# Interface mutations in a minibinder against a Post-SET domain-containing protein

The target was a Post-SET domain-containing protein.

Target sequence: MTVEQVPHWAQPSHPNFITIKTYKEGSFSKYASASNPVSANTVVADFSAATPASEKAYSSVQVSETDHIELNSDLLYANHSCNPNVVFDTDKGEVRTVRNIQEGEPITFNYLSTEWDMAQAFKCECGSDNCLGEIQGARYVPTKVLSGQFINSHIRRLQEKRDAAAGKA

Starting binder: QTKLEKGVEELAKLVIDEYKEMKELGMSADDFQANFLLAVNEPDSELVKMIEKVADKYGLSDEETEELVLFTIKQVEKEIKEIENN

The two are predicted to dock like this:
């Protein structure tokens, strides 16, 4: 197997916001941590490095009812939380904080805000009061449950289509 | 049991042990699998070091080491699915 170097982008891609860390010495698992304190409601990144992806994958982010992108940046290392500290706003093409973030804090967004139907479901242990338990995509979550969180317009449109179809059955 | 099969069993166990630990720390299955696939392709990653160590232990050729990686990816995906479905 020919192994190409990853990441294929210059790291750090977002030095003022993201520092890539491992959970412990000897671990291959990485996550994005905040390089500096950041106030709520601050735009911290855009998707200028992104390229179209042909299909959904573990590394891609859904940006429309059918389209996915590869981020091609350290944003890839932002993990899921049911109570996130950023939103990935795919309509504006930006990442924006939704609460104050401390230096060293893991950077997280809610995958249900972008992903309709994920390739792999998982049991979430984020520990938040609003944790959904099982995460498989917004398709499997009632519209009301997500109404208090940021969700992207493509998710809202898919919710409307699903709900309309269910009313006809 | 072939030397390749022993290698896959050992490497998959190492990866799944890390998954279980990362899950305890809040990492989702999707995040872990993305990290795992990226680490396979990263020449200096701790995962590549694990692969090389297992390959050396069982005397695997370069071609067998490529098979080790491919079969381990499949085995890990299967085991994570089993963990998350129960």
């Amino acid at each position: 197997m020919t192994v190409e170097q990853v990441p294929h982008w210059a790291q750090p891609s977002h030095p003022n916001f993201i520092t890539i860390k491992t959970y412990k010495e000897g671990s291959f698992s990485k996550y994005a941590s905040a390089s500096n304190p950041v106030s709520a409601n601050t735009v911290v990144a855009d998707f200028s490095a992104a390229t179209p992806a042909s299909e959904k994958a573990y590394s891609s982010v859904q940006v429309s009812e059918t389209d996915h992108i590869e981020l091609n940046s350290d944003l890839l290392y932002a993990n899921h939380s049911c109570n996130p500290n950023v939103v990935f706003d795919t309509d504006k093409g930006e990442v924006r904080t939704v609460r104050n973030i401390q230096e060293g804090e893991p950077i997280t967004f809610n995958y249900l805000s972008t992903e309709w139907d994920m390739a792999q479901a998982f049991k979430c242990e984020c520990g938040s009061d609003n944790c959904l338990g099982e995460i498989q995509g917004a398709r499997y979550v009632p519209t009301k449950v997500l109404s208090g969180q940021f969700i992207n317009s493509h998710i809202r449109r898919l919710q409307e289509k699903r709900d309309a179809a269910a009313g006809k059955a | 049991q072939t030397k390749l099969e022993k290698g896959v069993e050992e490497l998959a166990k190492l990866v799944i042990d890390e998954y279980k630990e990362m899950k305890e720390l809040g990492m989702s299955a999707d995040d872990f699998q993305a990290n795992f696939l990226l680490a396979v392709n990263e020449p200096d990653s701790e995962l590549v070091k694990m692969i090389e160590k297992v390959a050396d232990k069982y005397g695997l050729s370069d071609e067998e080491t490529e098979e080790l990686v491919l079969f381990t990816i499949k085995q890990v995906e299967k085991e994570i699915k089993e963990i998350e479905n129960n």

All structures and binding outcomes described here were computed rather than measured.

## 1. Leu47Pro and Leu70Val

Binder Leu47 lay against target Phe28, and Leu70 grazed target Met1. Relative to the starting design, the mutations weakened the predicted interaction. Pro47 still met target Phe28, but binder Glu18 lost its hydrogen bonds to the target backbone. Proline may have distorted helix 3.

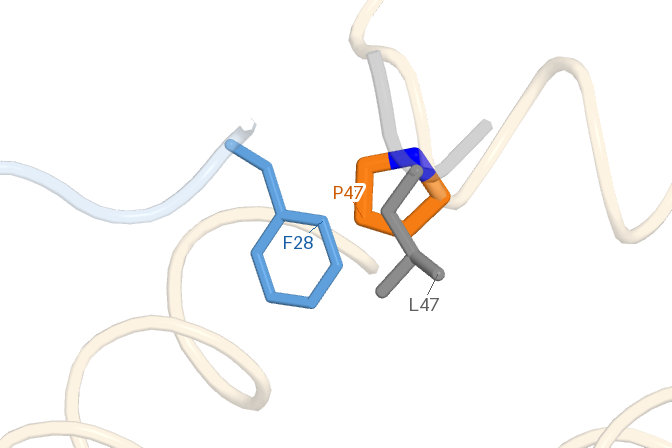
Leu47Pro beside target Phe28, with the old side chain gray, the new one orange and the target blue. Only one of the repeated predictions is pictured each time, with dashes for its possible hydrogen bonds; the text follows the consensus of the predictions, so the two can differ.

## 2. Gln33Leu and Leu37Val

Binder Gln33 and Leu37, in helix 2, both touched target Tyr58. Predicted recognition improved, and this variant became the current lead. Leu33 reached target Gln120 as well as Tyr58, while Val37 had no stable contact. Leucine at 33 plausibly suited the aromatic surface, although neither mutation was tested alone.

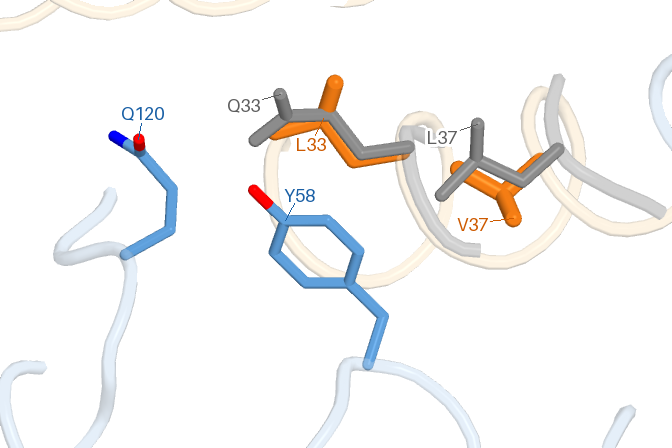
Gln33Leu and Leu37Val with target Tyr58 and Gln120.

## 3. Asn35Trp and Glu84Gln

Binder Asn35 and Glu84 hydrogen-bonded to the target backbone at Lys30 and Lys123, respectively. The variant was predicted to bind far more loosely than the current lead. No reliable complex emerged, so new contacts could not be assigned. Tryptophan may have been too bulky beside target Ser29 and Lys30.

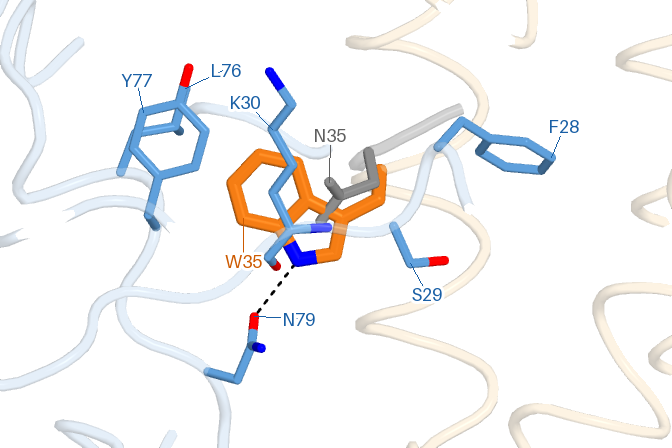
Asn35Trp among target Ser29, Lys30 and Tyr77.

## 4. Phe32Thr and Glu46Arg

Binder Phe32 and Glu46 both contacted target Phe28, with Glu46 also meeting target Gly26 and Ser27. The prediction was a large impairment. The binder could not be placed with confidence; losing an aromatic partner for target Phe28 or reversing a nearby charge could have been responsible.

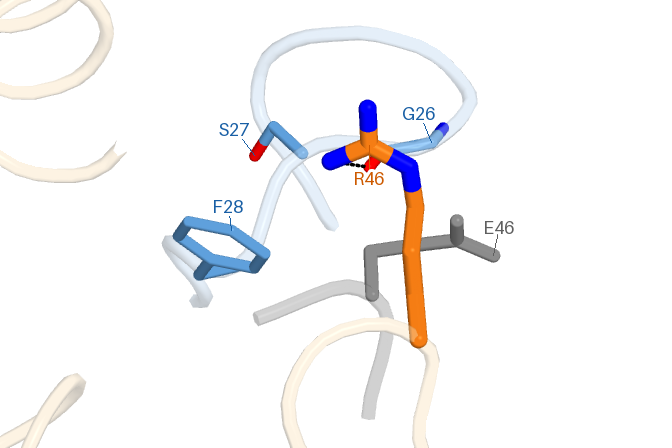
Glu46Arg beside target Gly26, Ser27 and Phe28.

## 5. Glu77Asp and Glu84Asp

In binder helix 4, Glu77 hydrogen-bonded to target Tyr58, while Glu84 engaged target Phe122 and the Lys123 backbone. Binding was expected to fall with these mutations. Asp77 kept its bond, but Asp84 lost steady contact, probably because aspartate is one carbon shorter.

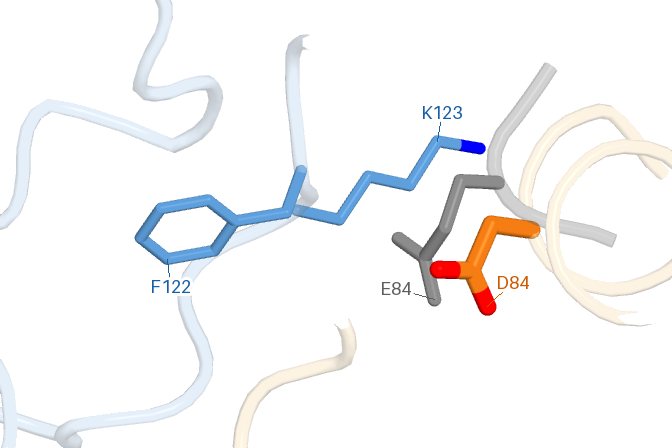
Glu84Asp with target Phe122 and Lys123.

## 6. Val15Ala and Ser28Leu

Binder Val15 brushed target Phe28, and Ser28, in the loop before helix 2, rested on target Phe122. The mutations made the modelled interaction much weaker. Ala15 remained marginal, Leu28 only skimmed target Asn79, and binder Met27, Asp30 and Asp31 lost contacts. The larger leucine may have displaced this segment.

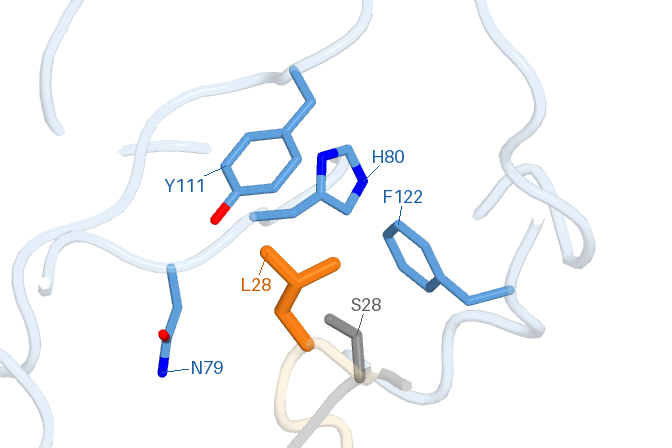
Ser28Leu near target Asn79, Tyr111 and Phe122.

## 7. Leu33Phe and Asn86His

Binder Leu33 contacted target Tyr58 and Gln120, and the backbone of the terminal Asn86 hydrogen-bonded to target Lys123. Predicted recognition was poorer than in the current lead. Phe33 held neither contact, and His86 only grazed its partner. A rigid ring perhaps fitted less well than leucine.

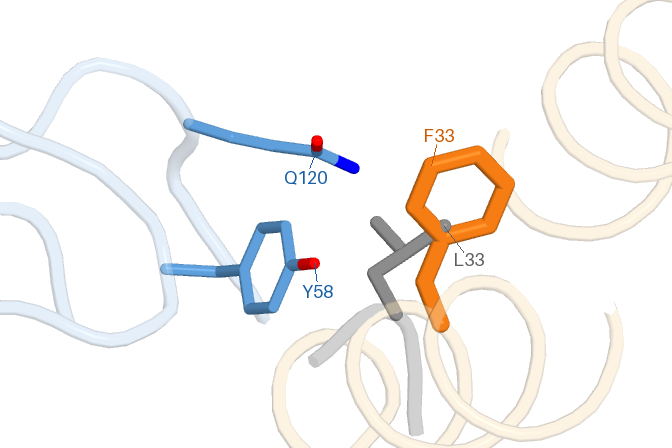
Leu33Phe with target Tyr58 and Gln120.

## 8. Glu18Asp and Leu47Val

Binder Glu18, in helix 1, hydrogen-bonded to target Ser27 and Ser29 and to the backbone of Phe28 and Ser29; binder Leu47 touched target Phe28. The result was a looser predicted binder. Both new residues still touched that phenylalanine, but Asp18 formed none of the hydrogen bonds, suggesting that the network needed glutamate's reach.

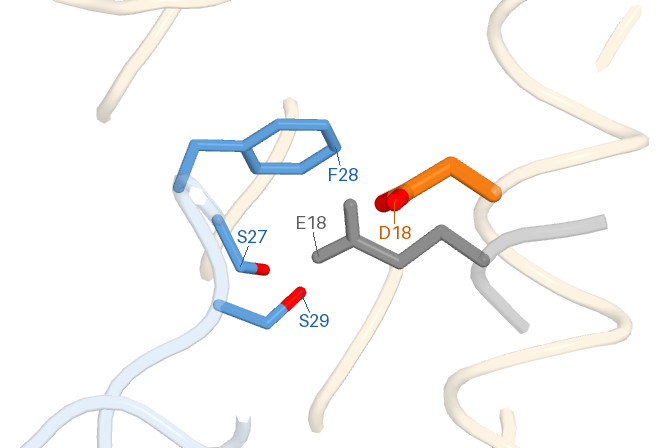
Glu18Asp beside target Ser27, Phe28 and Ser29.

## 9. Glu21Asp and Glu46Gln

Binder Glu21 formed a salt bridge with target Lys24, and Glu46 lay along target Gly26 to Phe28. The computed outcome was an impairment. Asp21 kept the salt bridge and Gln46 kept its neighbors, so the contacts offered no clear explanation.

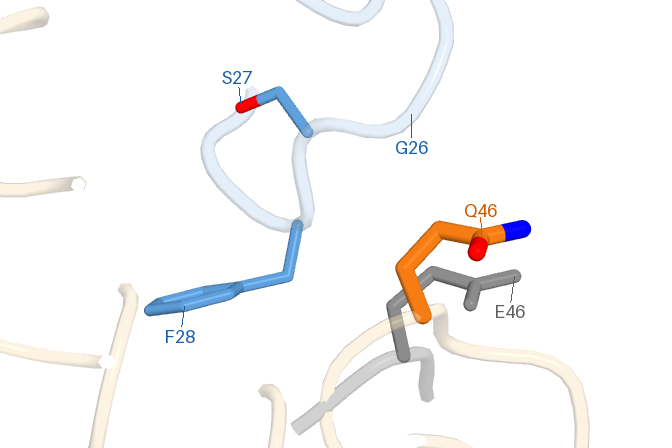
Glu46Gln beside target Gly26, Ser27 and Phe28.

## 10. Lys23Arg, Met27Phe, Phe32Tyr and Glu46Val

Binder Lys23 paired with target Glu125, Met27 touched target Tyr23 and Ser29, and Phe32 and Glu46 met target Phe28. Binding was expected to fall sharply. No dependable binding arrangement was found. Crowding by the larger side chains at 27 and 32 was possible, but no mutation could be singled out.

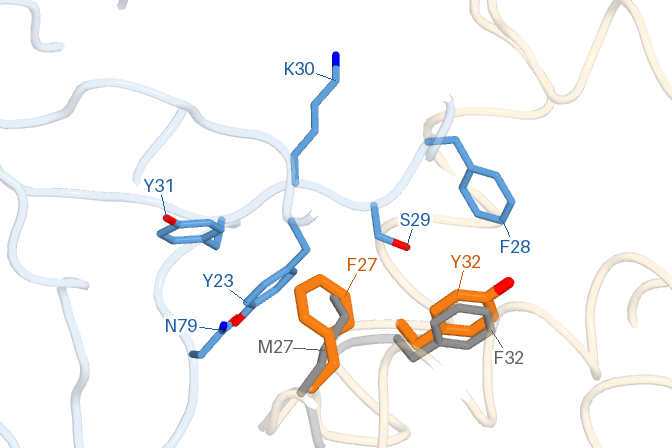
Met27Phe and Phe32Tyr near target Tyr23, Phe28 and Ser29.

## 11. Asp30Arg and Asp31Gln

Early in binder helix 2, Asp30 touched target Met118 and Phe122, while Asp31 hydrogen-bonded to target Tyr111 and the His80 backbone. The mutations made the predicted interaction much stronger, and both were carried forward.

Arg30 hydrogen-bonded to the target backbone at Tyr58 and Ser60 and lay against Tyr58, Tyr111 and Met118. Gln31 bonded to the backbone of target Leu76 and touched Tyr77. Binder Gly26 and Ser28 gained hydrogen bonds to target Asn79, although binder Lys23 lost its salt bridge. Longer side chains able to donate hydrogen bonds probably suited the target's backbone carbonyls better than aspartates did.

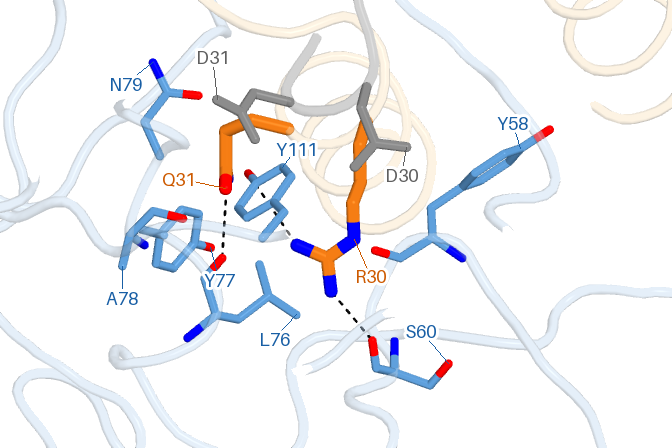
Asp30Arg and Asp31Gln with target Tyr58, Ser60, Leu76, Tyr77 and Tyr111.

## 12. Glu24Ala, Val37Leu, Glu42Lys and Thr65Ile

Binder Glu24 and Thr65 lacked stable target contacts, Val37 grazed target Gln5, and the loop residue Glu42 touched target Pro7 and formed a salt bridge with Lys30. Predicted recognition improved, making this variant the current lead. The restored Leu37 met target Val6 and Tyr58, while Lys42 touched target His8 and hydrogen-bonded to Gln11. Binder Ala24 and Ile65 stayed off the interface, so hydrophobic packing at 37 and the new bond at 42 were the likelier contributors.

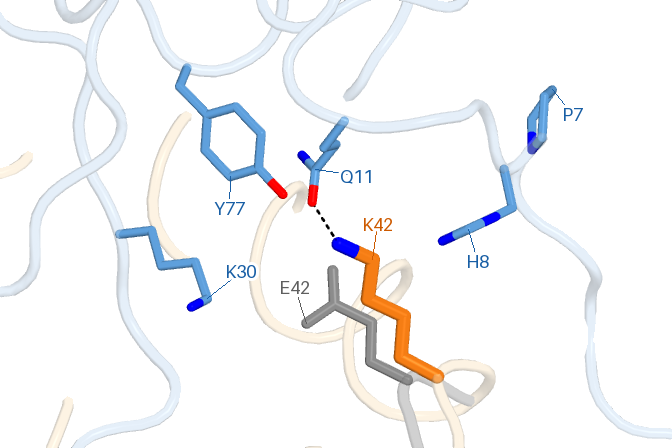
Glu42Lys near target Pro7, His8, Gln11 and Lys30.

## 13. Ala39Glu and Ile80Val

Binder Ala39 touched target Phe28, and Ile80 touched target Gln120. The prediction was essentially no change, and the current lead stayed. Val80 kept its contact, while Glu39 traded packing for a salt bridge with target Lys30, possibly an even exchange.

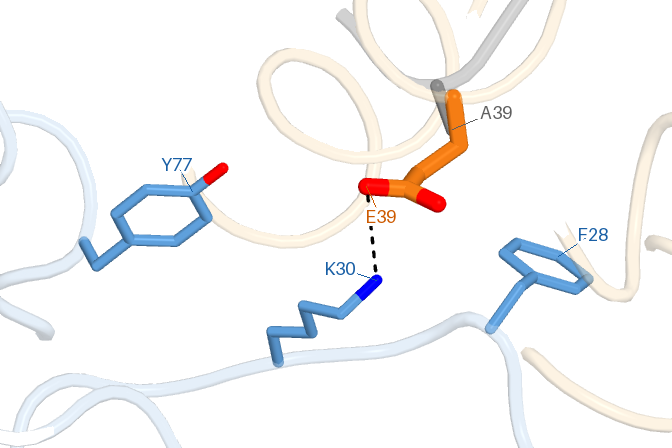
Ala39Glu with target Phe28, Lys30 and Tyr77.

## 14. Asn35Val and Lys81His

Binder Asn35 sat against target Ser29, Lys30 and Tyr77, bonding to the Lys30 backbone; binder Lys81 brushed target Gln120. Binding was expected to hold, and neither mutation was kept. His81 stayed peripheral. Val35 preserved the packing without the bond, and binder Gln31 switched to the backbones of target Lys30 and Tyr77. Alongside trial 3, this suggested that size mattered more than polarity at 35.

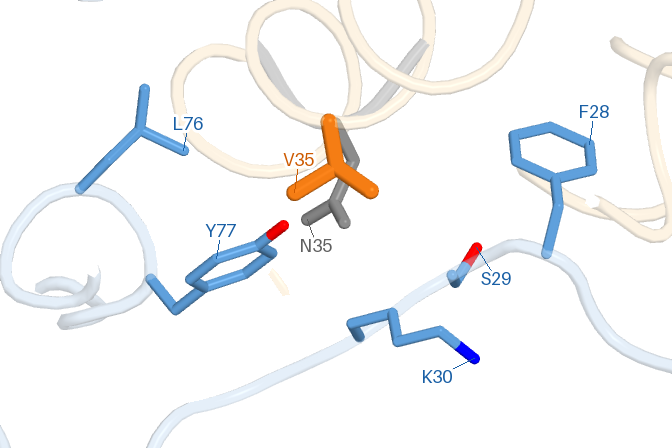
Asn35Val among target Ser29, Lys30 and Tyr77.

## 15. Gln31Tyr, Ala34Ser, Asn41Met and Glu84Leu

Binder Gln31, Asn41 and Glu84 hydrogen-bonded to the target backbone at Leu76, Glu4 and Lys123, respectively, and Ala34 touched target Tyr58, Ser59 and Leu76. The mutations greatly weakened the predicted interaction. Those hydrogen bonds disappeared, although binder Tyr31 and Ser34 formed others. Met41 met target Val6, and Leu84 met target Gln120. The new contacts apparently could not replace the lost polar anchors.

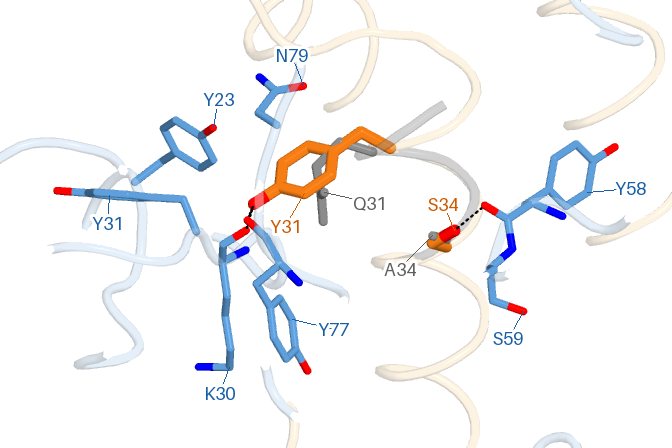
Gln31Tyr and Ala34Ser near target Tyr23, Lys30, Tyr58 and Tyr77.

## 16. Glu21Tyr, Arg30Gln, Leu38Val and Glu66Trp

Binder Glu21 and Arg30 formed salt bridges with target Lys24 and Glu115, respectively. Leu38 touched target Val6, Trp9 and Tyr77, while binder Glu66 had no stable partner. The variant was predicted to bind about as tightly as the current lead, which was retained. Tyr21 rested on target Lys24, Val38 kept target Val6 and Trp9, and Trp66 remained unengaged. Gln30 bonded to the target backbone at Tyr58 and Gln120, suggesting that hydrogen bonding mattered more than positive charge there.

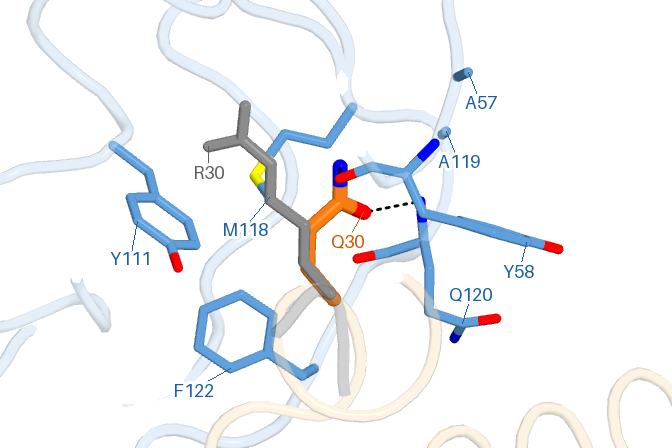
Arg30Gln with target Tyr58, Tyr111, Met118 and Gln120.

## 17. Gly26Pro and Leu70Arg

The backbone of binder Gly26 hydrogen-bonded to target Asn79, and Leu70 skimmed target Met1. The computed effect was neutral, and neither mutation was adopted. Pro26 kept the bond and reached target Glu125, while Arg70 made no lasting contact. The loop apparently tolerated proline.

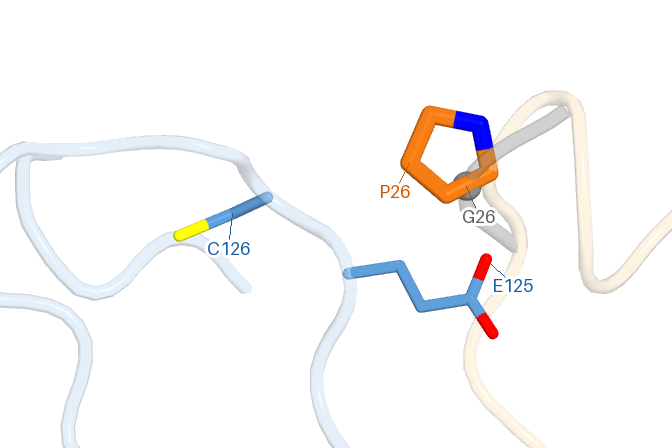
Gly26Pro near target Glu125 and Cys126.

## Final design and target preferences

The best design came from trial 12, with a confidently modelled interface and far better predicted binding than the start. It carried Glu24Ala, Asp30Arg, Asp31Gln, Gln33Leu, Glu42Lys and Thr65Ile.

Final binder: QTKLEKGVEELAKLVIDEYKEMKALGMSARQFLANFLLAVNKPDSELVKMIEKVADKYGLSDEEIEELVLFTIKQVEKEIKEIENN

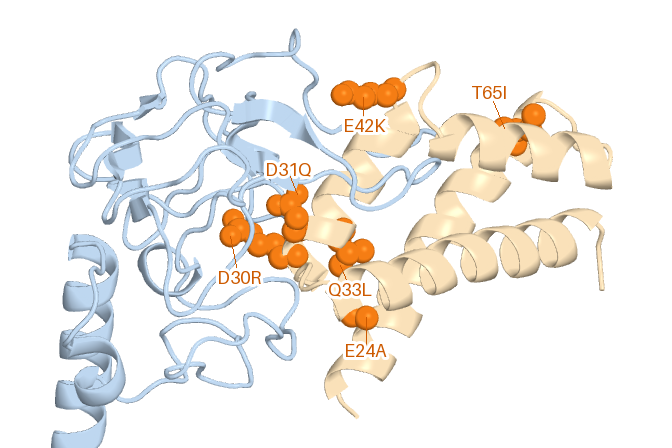
The final complex, with the target pale blue, the binder pale orange and side chains that differ from the start as orange spheres.

Because mutations came in groups, preferences at single positions remained inferences. The predictions favored long hydrogen-bond donors at binder positions 30 and 31, facing the target backbone near Tyr58 and Leu76, and full-length glutamates at 18 and 84. They also favored leucines at 33 and 37 against target Tyr58, lysine at 42 near target Gln11, and binder Phe32, Glu46 and Leu47 around target Phe28. Compact residues suited binder positions 28 and 35, whereas bulk there, aromatic rings at 31 or 33, and aspartate at 18 or 84 all accompanied weaker predicted binding.